The starting design is a nanobody that lays its CDR3 loop along a strand of a bacterial HicB family protein, with CDR1 and CDR2 covering the neighbouring surface. All structures and binding outcomes here are computed, not measured.

Target: MAKRAKKYTATVERDEAGWWVATVHGIVGVHTQGRTLEQVRERVREALAAARPGAILGEVVIKPQDLGALLRKVQAARQRAKKQDAEAQKLLRLAARELKAKGVGRRDAGELLGVSFQRVQQLVDE

Starting binder: QVKLEESGGGLVQAGGSLRLSCAASERSVSRRVMAWFRQAPGAEREFVAVIIWFRGKTYYADSVKGRFTISRDNAKVTVYLQMNNLKREDTAVYFCAVLKYAGNVFKESFYAYWGQGTQVTVSS

Predicted complex (target, then binder):
């Protein structure tokens, strides 16, 4: 029978001087810091192995304290922009086909839709 | 590279108090983990107290818990050890140390920078 290695969770936070600082849940006294997240991951794995032979690093929870709200705003804004772009492309395709069905020439349809007449042809053929 | 300078040691009667200081040569060092270790004659060096600058967490050896307090001066690159109710068993050379970037804060092998030590002698 194989023994399952115990997995430990680490939490990583950024300090005021820009260091990433990691602690390991459930182990007192294991401390790690580094200039990059990659450094901290490597160092916390090593420190954990030294403190608890056979233990492995499991989940790493990163808490970007002073940037967390801004990062969430960026992700939300990017998601909205992506959705709006997809909606706009869908509507352009529908409108180009409708204008063609009504007998509007490609150049006139392009002017109405704000795209080139070559793009109008592409939208109709999609 | 990093220089640590201890001060505040001396001779004191049992039951008395002393305050040790450790000044570091660099501010970036003070934002790491700093600890006090001690070595009695003929003994191995042992952990006394540690302060982790991030969030100010402290830990103590059982033999000094409740009597010793480690603290820091956020404006200066300085760590203190307030030693109250001193006992003869506290007689030792006290060393200030700074942790490497990672490790077990209770074990001396993980400390990269060491001061020269300051003598504390507790008389009866």
């Amino acid at each position: 029978m194989a023994k399952r290695a115990k997995k430990y969770t680490a939490t990583v936070e950024r300090d005021e001087a820009g260091w990433w600082v990691a602690t390991v849940h459930g182990i007192v006294g294991v401390h790690t810091q580094g200039r990059t997240l990659e450094q901290v991951r490597e160092r916390v794995r090593e420190a954990l192995a030294a403190a608890r032979p056979g233990a492995i690093l499991g989940e790493v929870v990163i808490k970007p304290q002073d940037l967390g709200a801004l990062l969430r705003k960026v992700q939300a804004a990017r998601q909205r922009a992506k959705k709006q772009d997809a909606e706009a492309q869908k509507l352009l395709r529908l409108a180009a086909r409708e204008l063609k069905a009504k007998g509007v020439g490609r150049r006139d349809a392009g002017e109405l839709l704000g795209v080139s007449f070559q793009r109008v042809q592409q939208l109709v053929d999609e | 590279q990093v220089k640590l300078e201890e001060s505040g040691g001396g001779l004191v009667q049992a039951g008395g108090s002393l305050r040790l200081s450790c000044a570091a040569s660099e501010r970036s060092v003070s934002r790491r983990v700093m600890a006090w270790f001690r070595q009695a004659p003929g003994a191995e060096r042992e952990f006394v107290a540690v302060i982790i600058w991030f969030r100010g967490k402290t830990y103590y050896a059982d033999s000094v818990k409740g009597r010793f307090t480690i603290s820091r001066d956020n404006a200066k690159v300085t760590v203190y050890l307030q030693m109250n109710n001193l006992k003869r068993e506290d007689t030792a050379v006290y060393f200030c140390a700074v942790l490497k970037y990672a490790g077990n804060v209770f074990k001396e092998s993980f400390y990269a920078y060491w001061g020269q030590g300051t003598q504390v002698t507790v008389s009866s």

Numbering is sequential along each chain, not by antibody convention. Binder Y101, G103 and V105 form backbone hydrogen bonds with target Q33, H31 and G29, respectively. In CDR2, F54 rests on target E13, D15 and V21. Each step modifies the current lead, initially this design, and its replacements carry forward only if predicted binding improves.

Following I52T, F54H and A102S, the complex shows essentially unchanged predicted binding. Binder H54 hydrogen bonds to target E13, and the new S102 hydroxyl accompanies bonds to target T32 and the R43 backbone. Binder R31 and L99 lose their contacts, which may offset these gains.

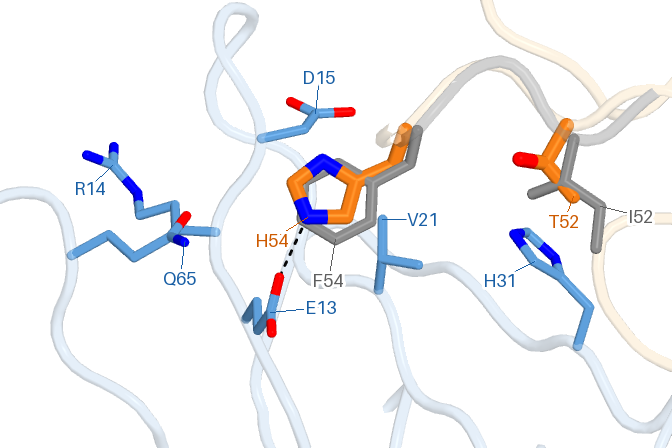
F54H and I52T near target E13, D15, V21 and H31, with old side chains gray, new ones orange and target residues blue. Here and below, any dashes link polar atoms that lie close in one sampled model; some don't hold up in repeat predictions, and the text doesn't count them.

In the next step, R31T, A102S and N104V are predicted to strengthen binding. Binder position 31 gives up a salt bridge to target E16, but S102 again bonds to target T32 and R43, and V104 packs against target A51, where asparagine only grazed G29. Closer contact with the target helix may explain the gain, though no replacement is isolated. This becomes the current lead.

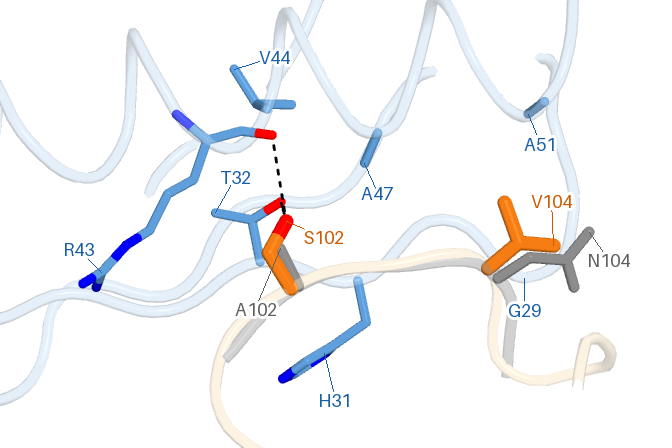
A102S and N104V beside target G29, T32, R43 and A51.

Predicted affinity after R32A and F106I is reduced. Alanine cannot keep the salt bridge from binder R32 to target D15, and isoleucine loses the hold that the F106 ring has on target V28 and G29. Either loss could be responsible.

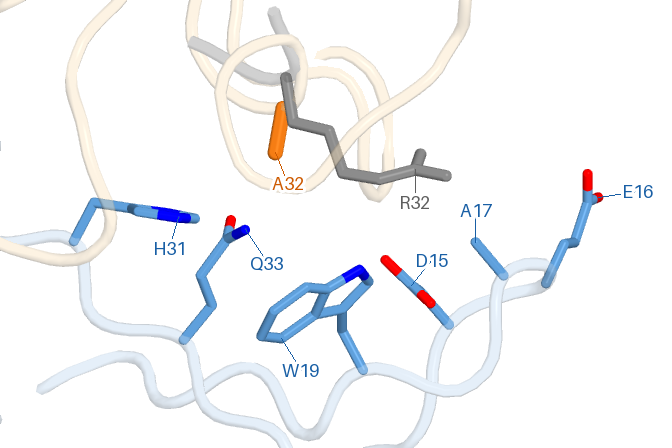
R32A near target D15, H31 and Q33.

For the Y101F/S102P variant, binding is expected to deteriorate. Binder Y101 lies against target W19, Q33 and R43, whereas F101 makes no lasting contact. Proline still touches target R43 but loses serine's hydrogen bonds. Its constrained backbone may displace its neighbour, so the missing tyrosine hydroxyl is not necessarily the cause.

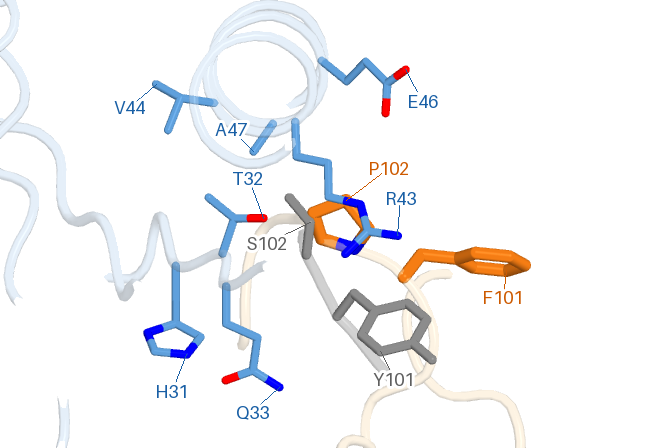
S102P and Y101F beside target T32, Q33 and R43.

The F54H/S102A variant, modelled with the target, appears to be a weaker binder. Histidine keeps phenylalanine's packing and adds a hydrogen bond to target E13. Alanine, however, loses the bonds to target T32 and R43, and binder Y101 leaves target W19, suggesting that the cost lies mainly in CDR3.

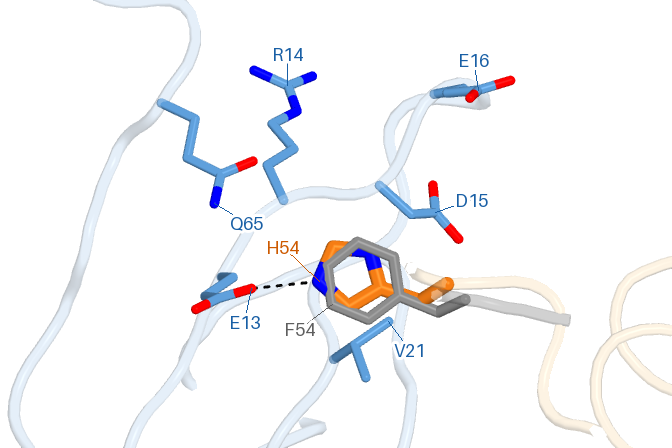
F54H against target E13, D15 and V21.

Following F54M, F106Y and F110L, the complex shows impaired predicted binding. Methionine leaves the patch around target V21 for E16 and A17. Binder Y106 only brushes target V28 and G29, and L110 scarcely reaches target A50. All three phenylalanines pack at these sites in the current lead, perhaps because flat, nonpolar rings fit them well.

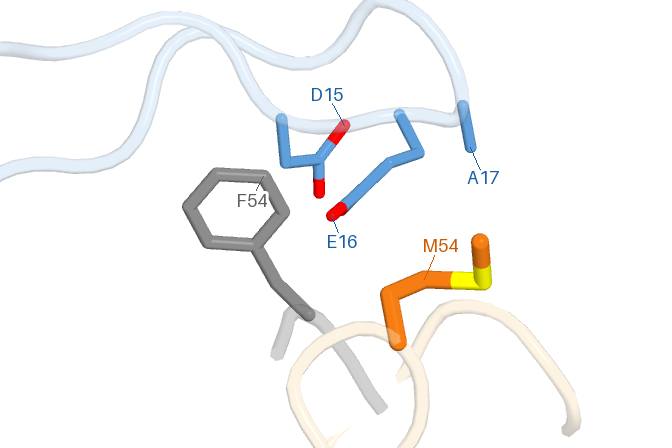
F54M near target D15, E16 and A17, with the old binder laid onto the new pose.

Together, V104L, F106V and F110M are predicted to weaken binding. The longer leucine contacts target G29 instead of A51, while binder V106 and M110 find no stable partner. The lost ring packing on target V28, G29 and A50 plausibly outweighs a new salt bridge from binder R32 to target E16.

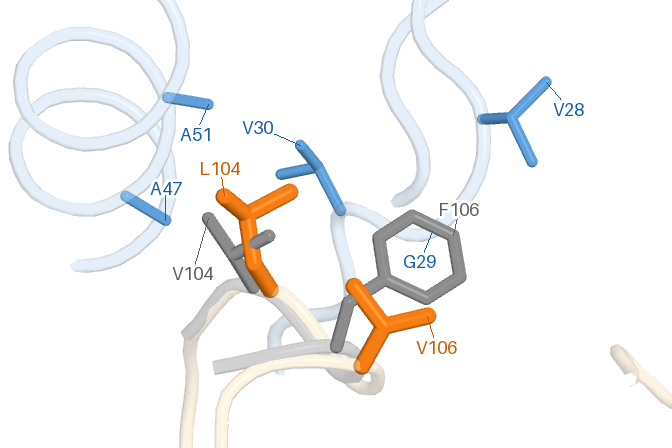
V104L and F106V near target V28, G29 and A51.

Computed affinity after V33H, Y101H and V104K is sharply reduced. In the current lead, the two valines pack on target H31 and A51, and tyrosine covers target W19, Q33 and R43. The variant cannot be placed reliably, so its contacts offer no explanation, although a charged lysine would seem ill suited to the nonpolar target A51.

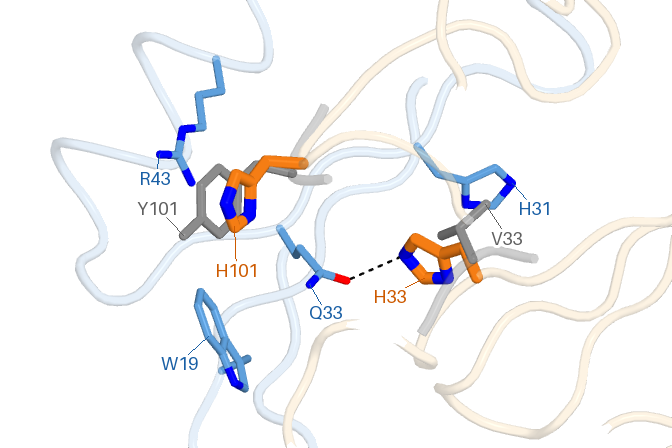
Y101H and V33H with target W19, H31, Q33 and R43.

For the I52N/S102G variant, predicted binding stays about the same. Asparagine exchanges packing on target H31 for a hydrogen bond, and glycine loses serine's bonds to target T32 and R43. Binder T31 gains bonds to target W19 and Q33, and binder L99 returns to target H31, so the loss of serine can apparently be compensated. The current lead stands.

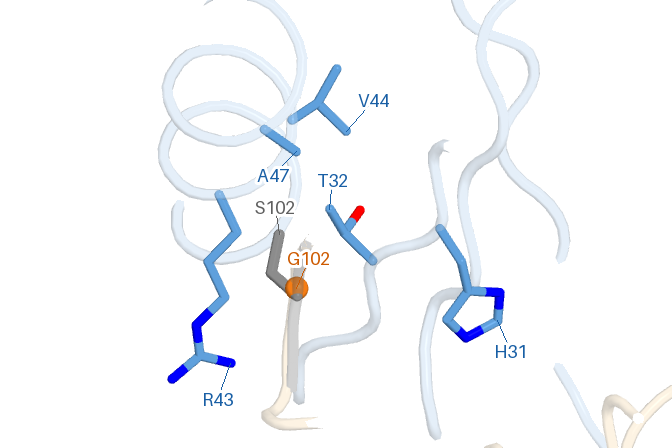
S102G beside target H31, T32 and R43.

The replacements R32N, I52D and G103D are predicted to weaken binding greatly. The original residues supply a salt bridge to target D15, packing on target H31 and a backbone bond to that histidine. No dependable pose emerges for the variant. Crowding at the paired strand, or added negative charge near the target's acidic patch, might be responsible.

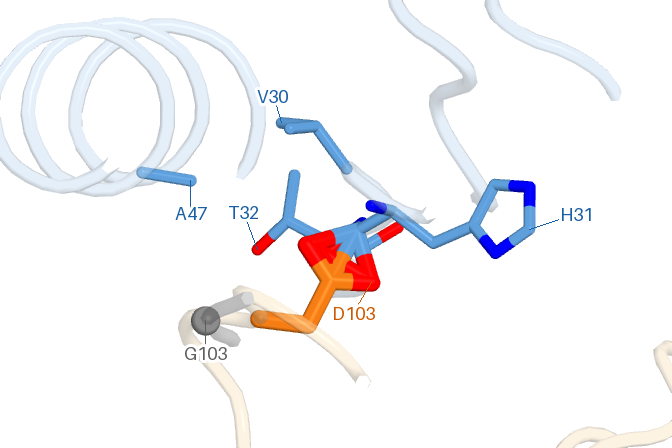
G103D with target V30, H31, T32 and A47.

Predicted affinity after Y101K, V104I and K107R is lower. Lysine keeps the backbone bond to target Q33, but loses tyrosine's packing on W19 and Q33 and brings a positive charge close to target R43. Binder I104 and R107 both engage target A50 as binder F110 leaves it. Repulsion and lost aromatic packing probably outweigh the additions.

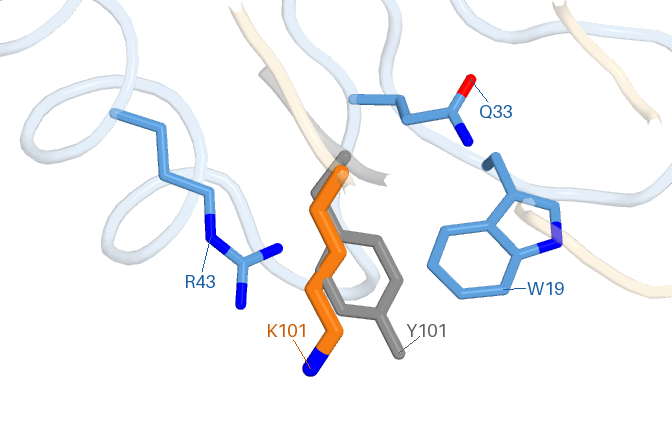
Y101K among target W19, Q33 and R43.

For the V33I/Y59F/G103Y variant, modelled binding deteriorates severely. Binder Y103 keeps glycine's backbone bond and packs on target H31 and T32. Binder F59 also reaches target H31, while I33 loses it. Meanwhile, binder Y101 parts from target W19 and binder S102 from target R43, suggesting that added bulk at the strand disturbs the surrounding fit.

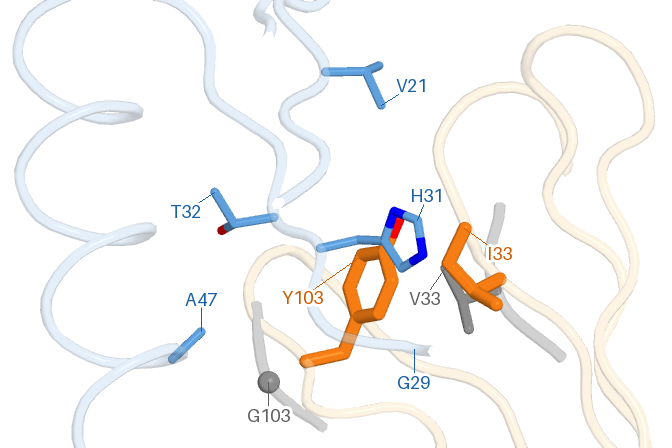
G103Y and V33I near target V21, H31 and T32.

The R32Y/S109E variant is modelled as a stronger binder. Tyrosine trades the salt bridge with target D15 for packing on W19, and binder T31 gains contact with target A17 and hydrogen bonds to W19 and Q33. Binder position 109 has no steady contact before or after, so CDR1 is the likelier source of the gain. Both replacements enter the current lead.

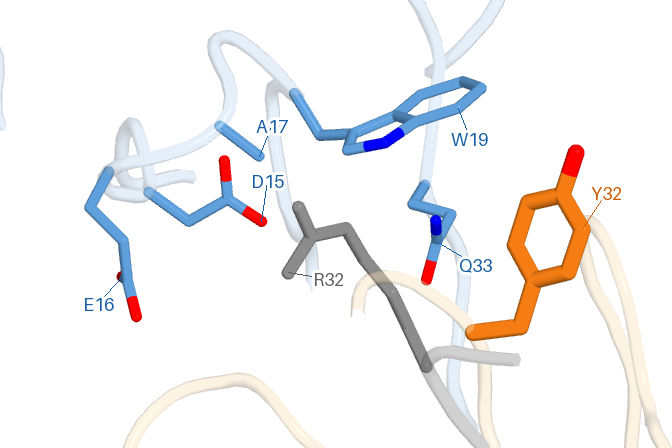
R32Y near target D15, W19 and Q33.

Following Y32R, I52T and W53A, the complex shows improved predicted binding. The restored arginine gives up packing on target W19, threonine only skims target H31, and binder position 53 has no steady contact in either form. These local changes do not explain the gain. It may be indirect, since binder T31, L99 and Y101 gain packing on target W19, H31 and Q33, respectively. This becomes the current lead.

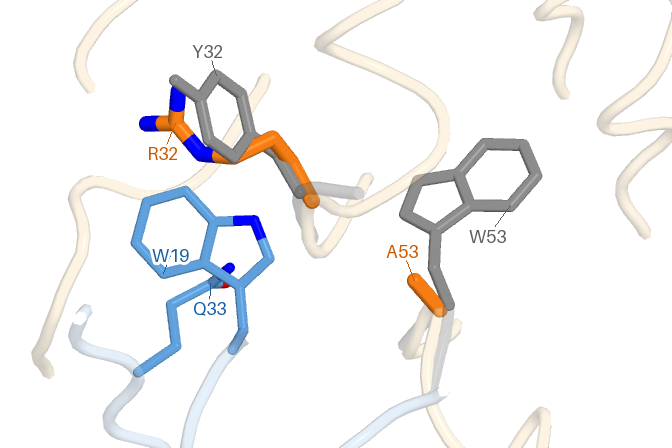
Y32R and W53A with target W19 and Q33.

In combination, T31N, F54V and V104T are predicted to weaken binding. Asparagine bonds to target D15 but loses threonine's hydrogen bond and packing with target W19. Binder V54 and T104 retain their predecessors' partners, although valine offers less surface than phenylalanine and threonine puts a polar group beside target A51. Any of these could contribute.

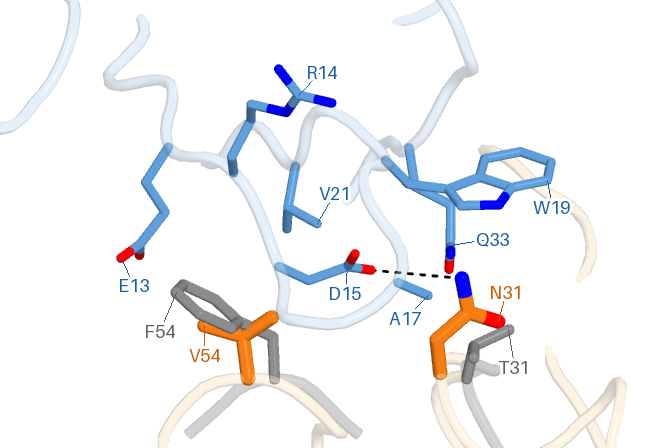
F54V and T31N near target E13, D15, W19 and V21.

Expected affinity after F54N and Y101N is much reduced. Binder N54 hydrogen bonds to target E13 and still touches D15 and V21. Binder N101 holds target Q33 but no longer reaches W19 or R43, and binder T31 loses its bond to target W19. Small amides apparently cannot replace the broad surfaces of both rings.

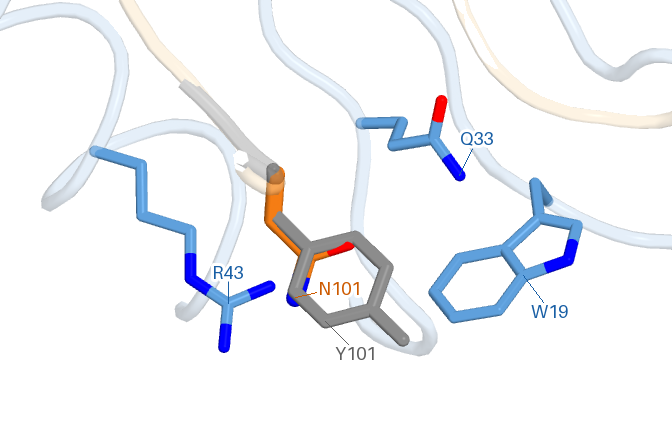
Y101N beside target W19, Q33 and R43.

The best design overall is the lead produced by Y32R, I52T and W53A. It differs from the start by R31T, I52T, W53A, A102S, N104V and S109E, and is predicted to bind far better, with a confidently modelled interface.

Final binder: QVKLEESGGGLVQAGGSLRLSCAASERSVSTRVMAWFRQAPGAEREFVAVITAFRGKTYYADSVKGRFTISRDNAKVTVYLQMNNLKREDTAVYFCAVLKYSGVVFKEEFYAYWGQGTQVTVSS

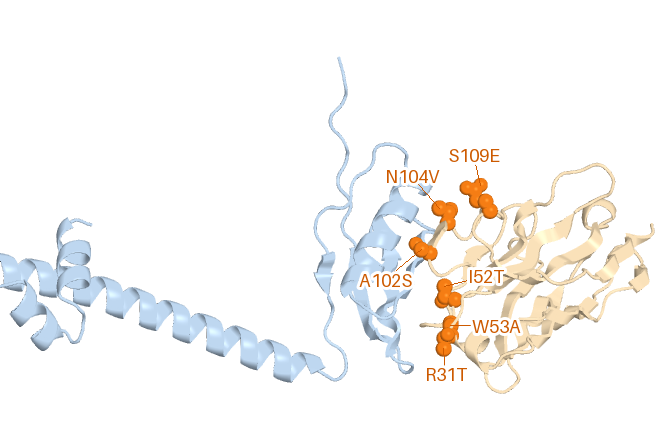
The final complex, with the target pale blue, the binder pale orange and side chains that differ from the start as orange spheres.

The predictions favor a binder whose CDR3 backbone pairs with target G29, H31 and Q33. Along that loop they prefer tyrosine at 101 against target W19 and R43, glycine at 103, and a compact nonpolar valine at 104 against target A51. Serine at binder position 102 bonds to target T32 and R43, though glycine is tolerated in one combination.

Around this core, they favor binder phenylalanines at 54 over target E13, D15 and V21, at 106 over target V28 and G29, and at 110 over target A50. Binder T31 engages target W19, binder V33 and L99 pack on target H31, and binder R55 pairs with target E13. Although every step combines replacements, the pattern argues against bulk or charge at binder position 103, a positive or small polar residue at 101, and aliphatic substitutes at 106 and 110. Extra polar contacts generally do not make up for losing the packing of these CDR3 rings.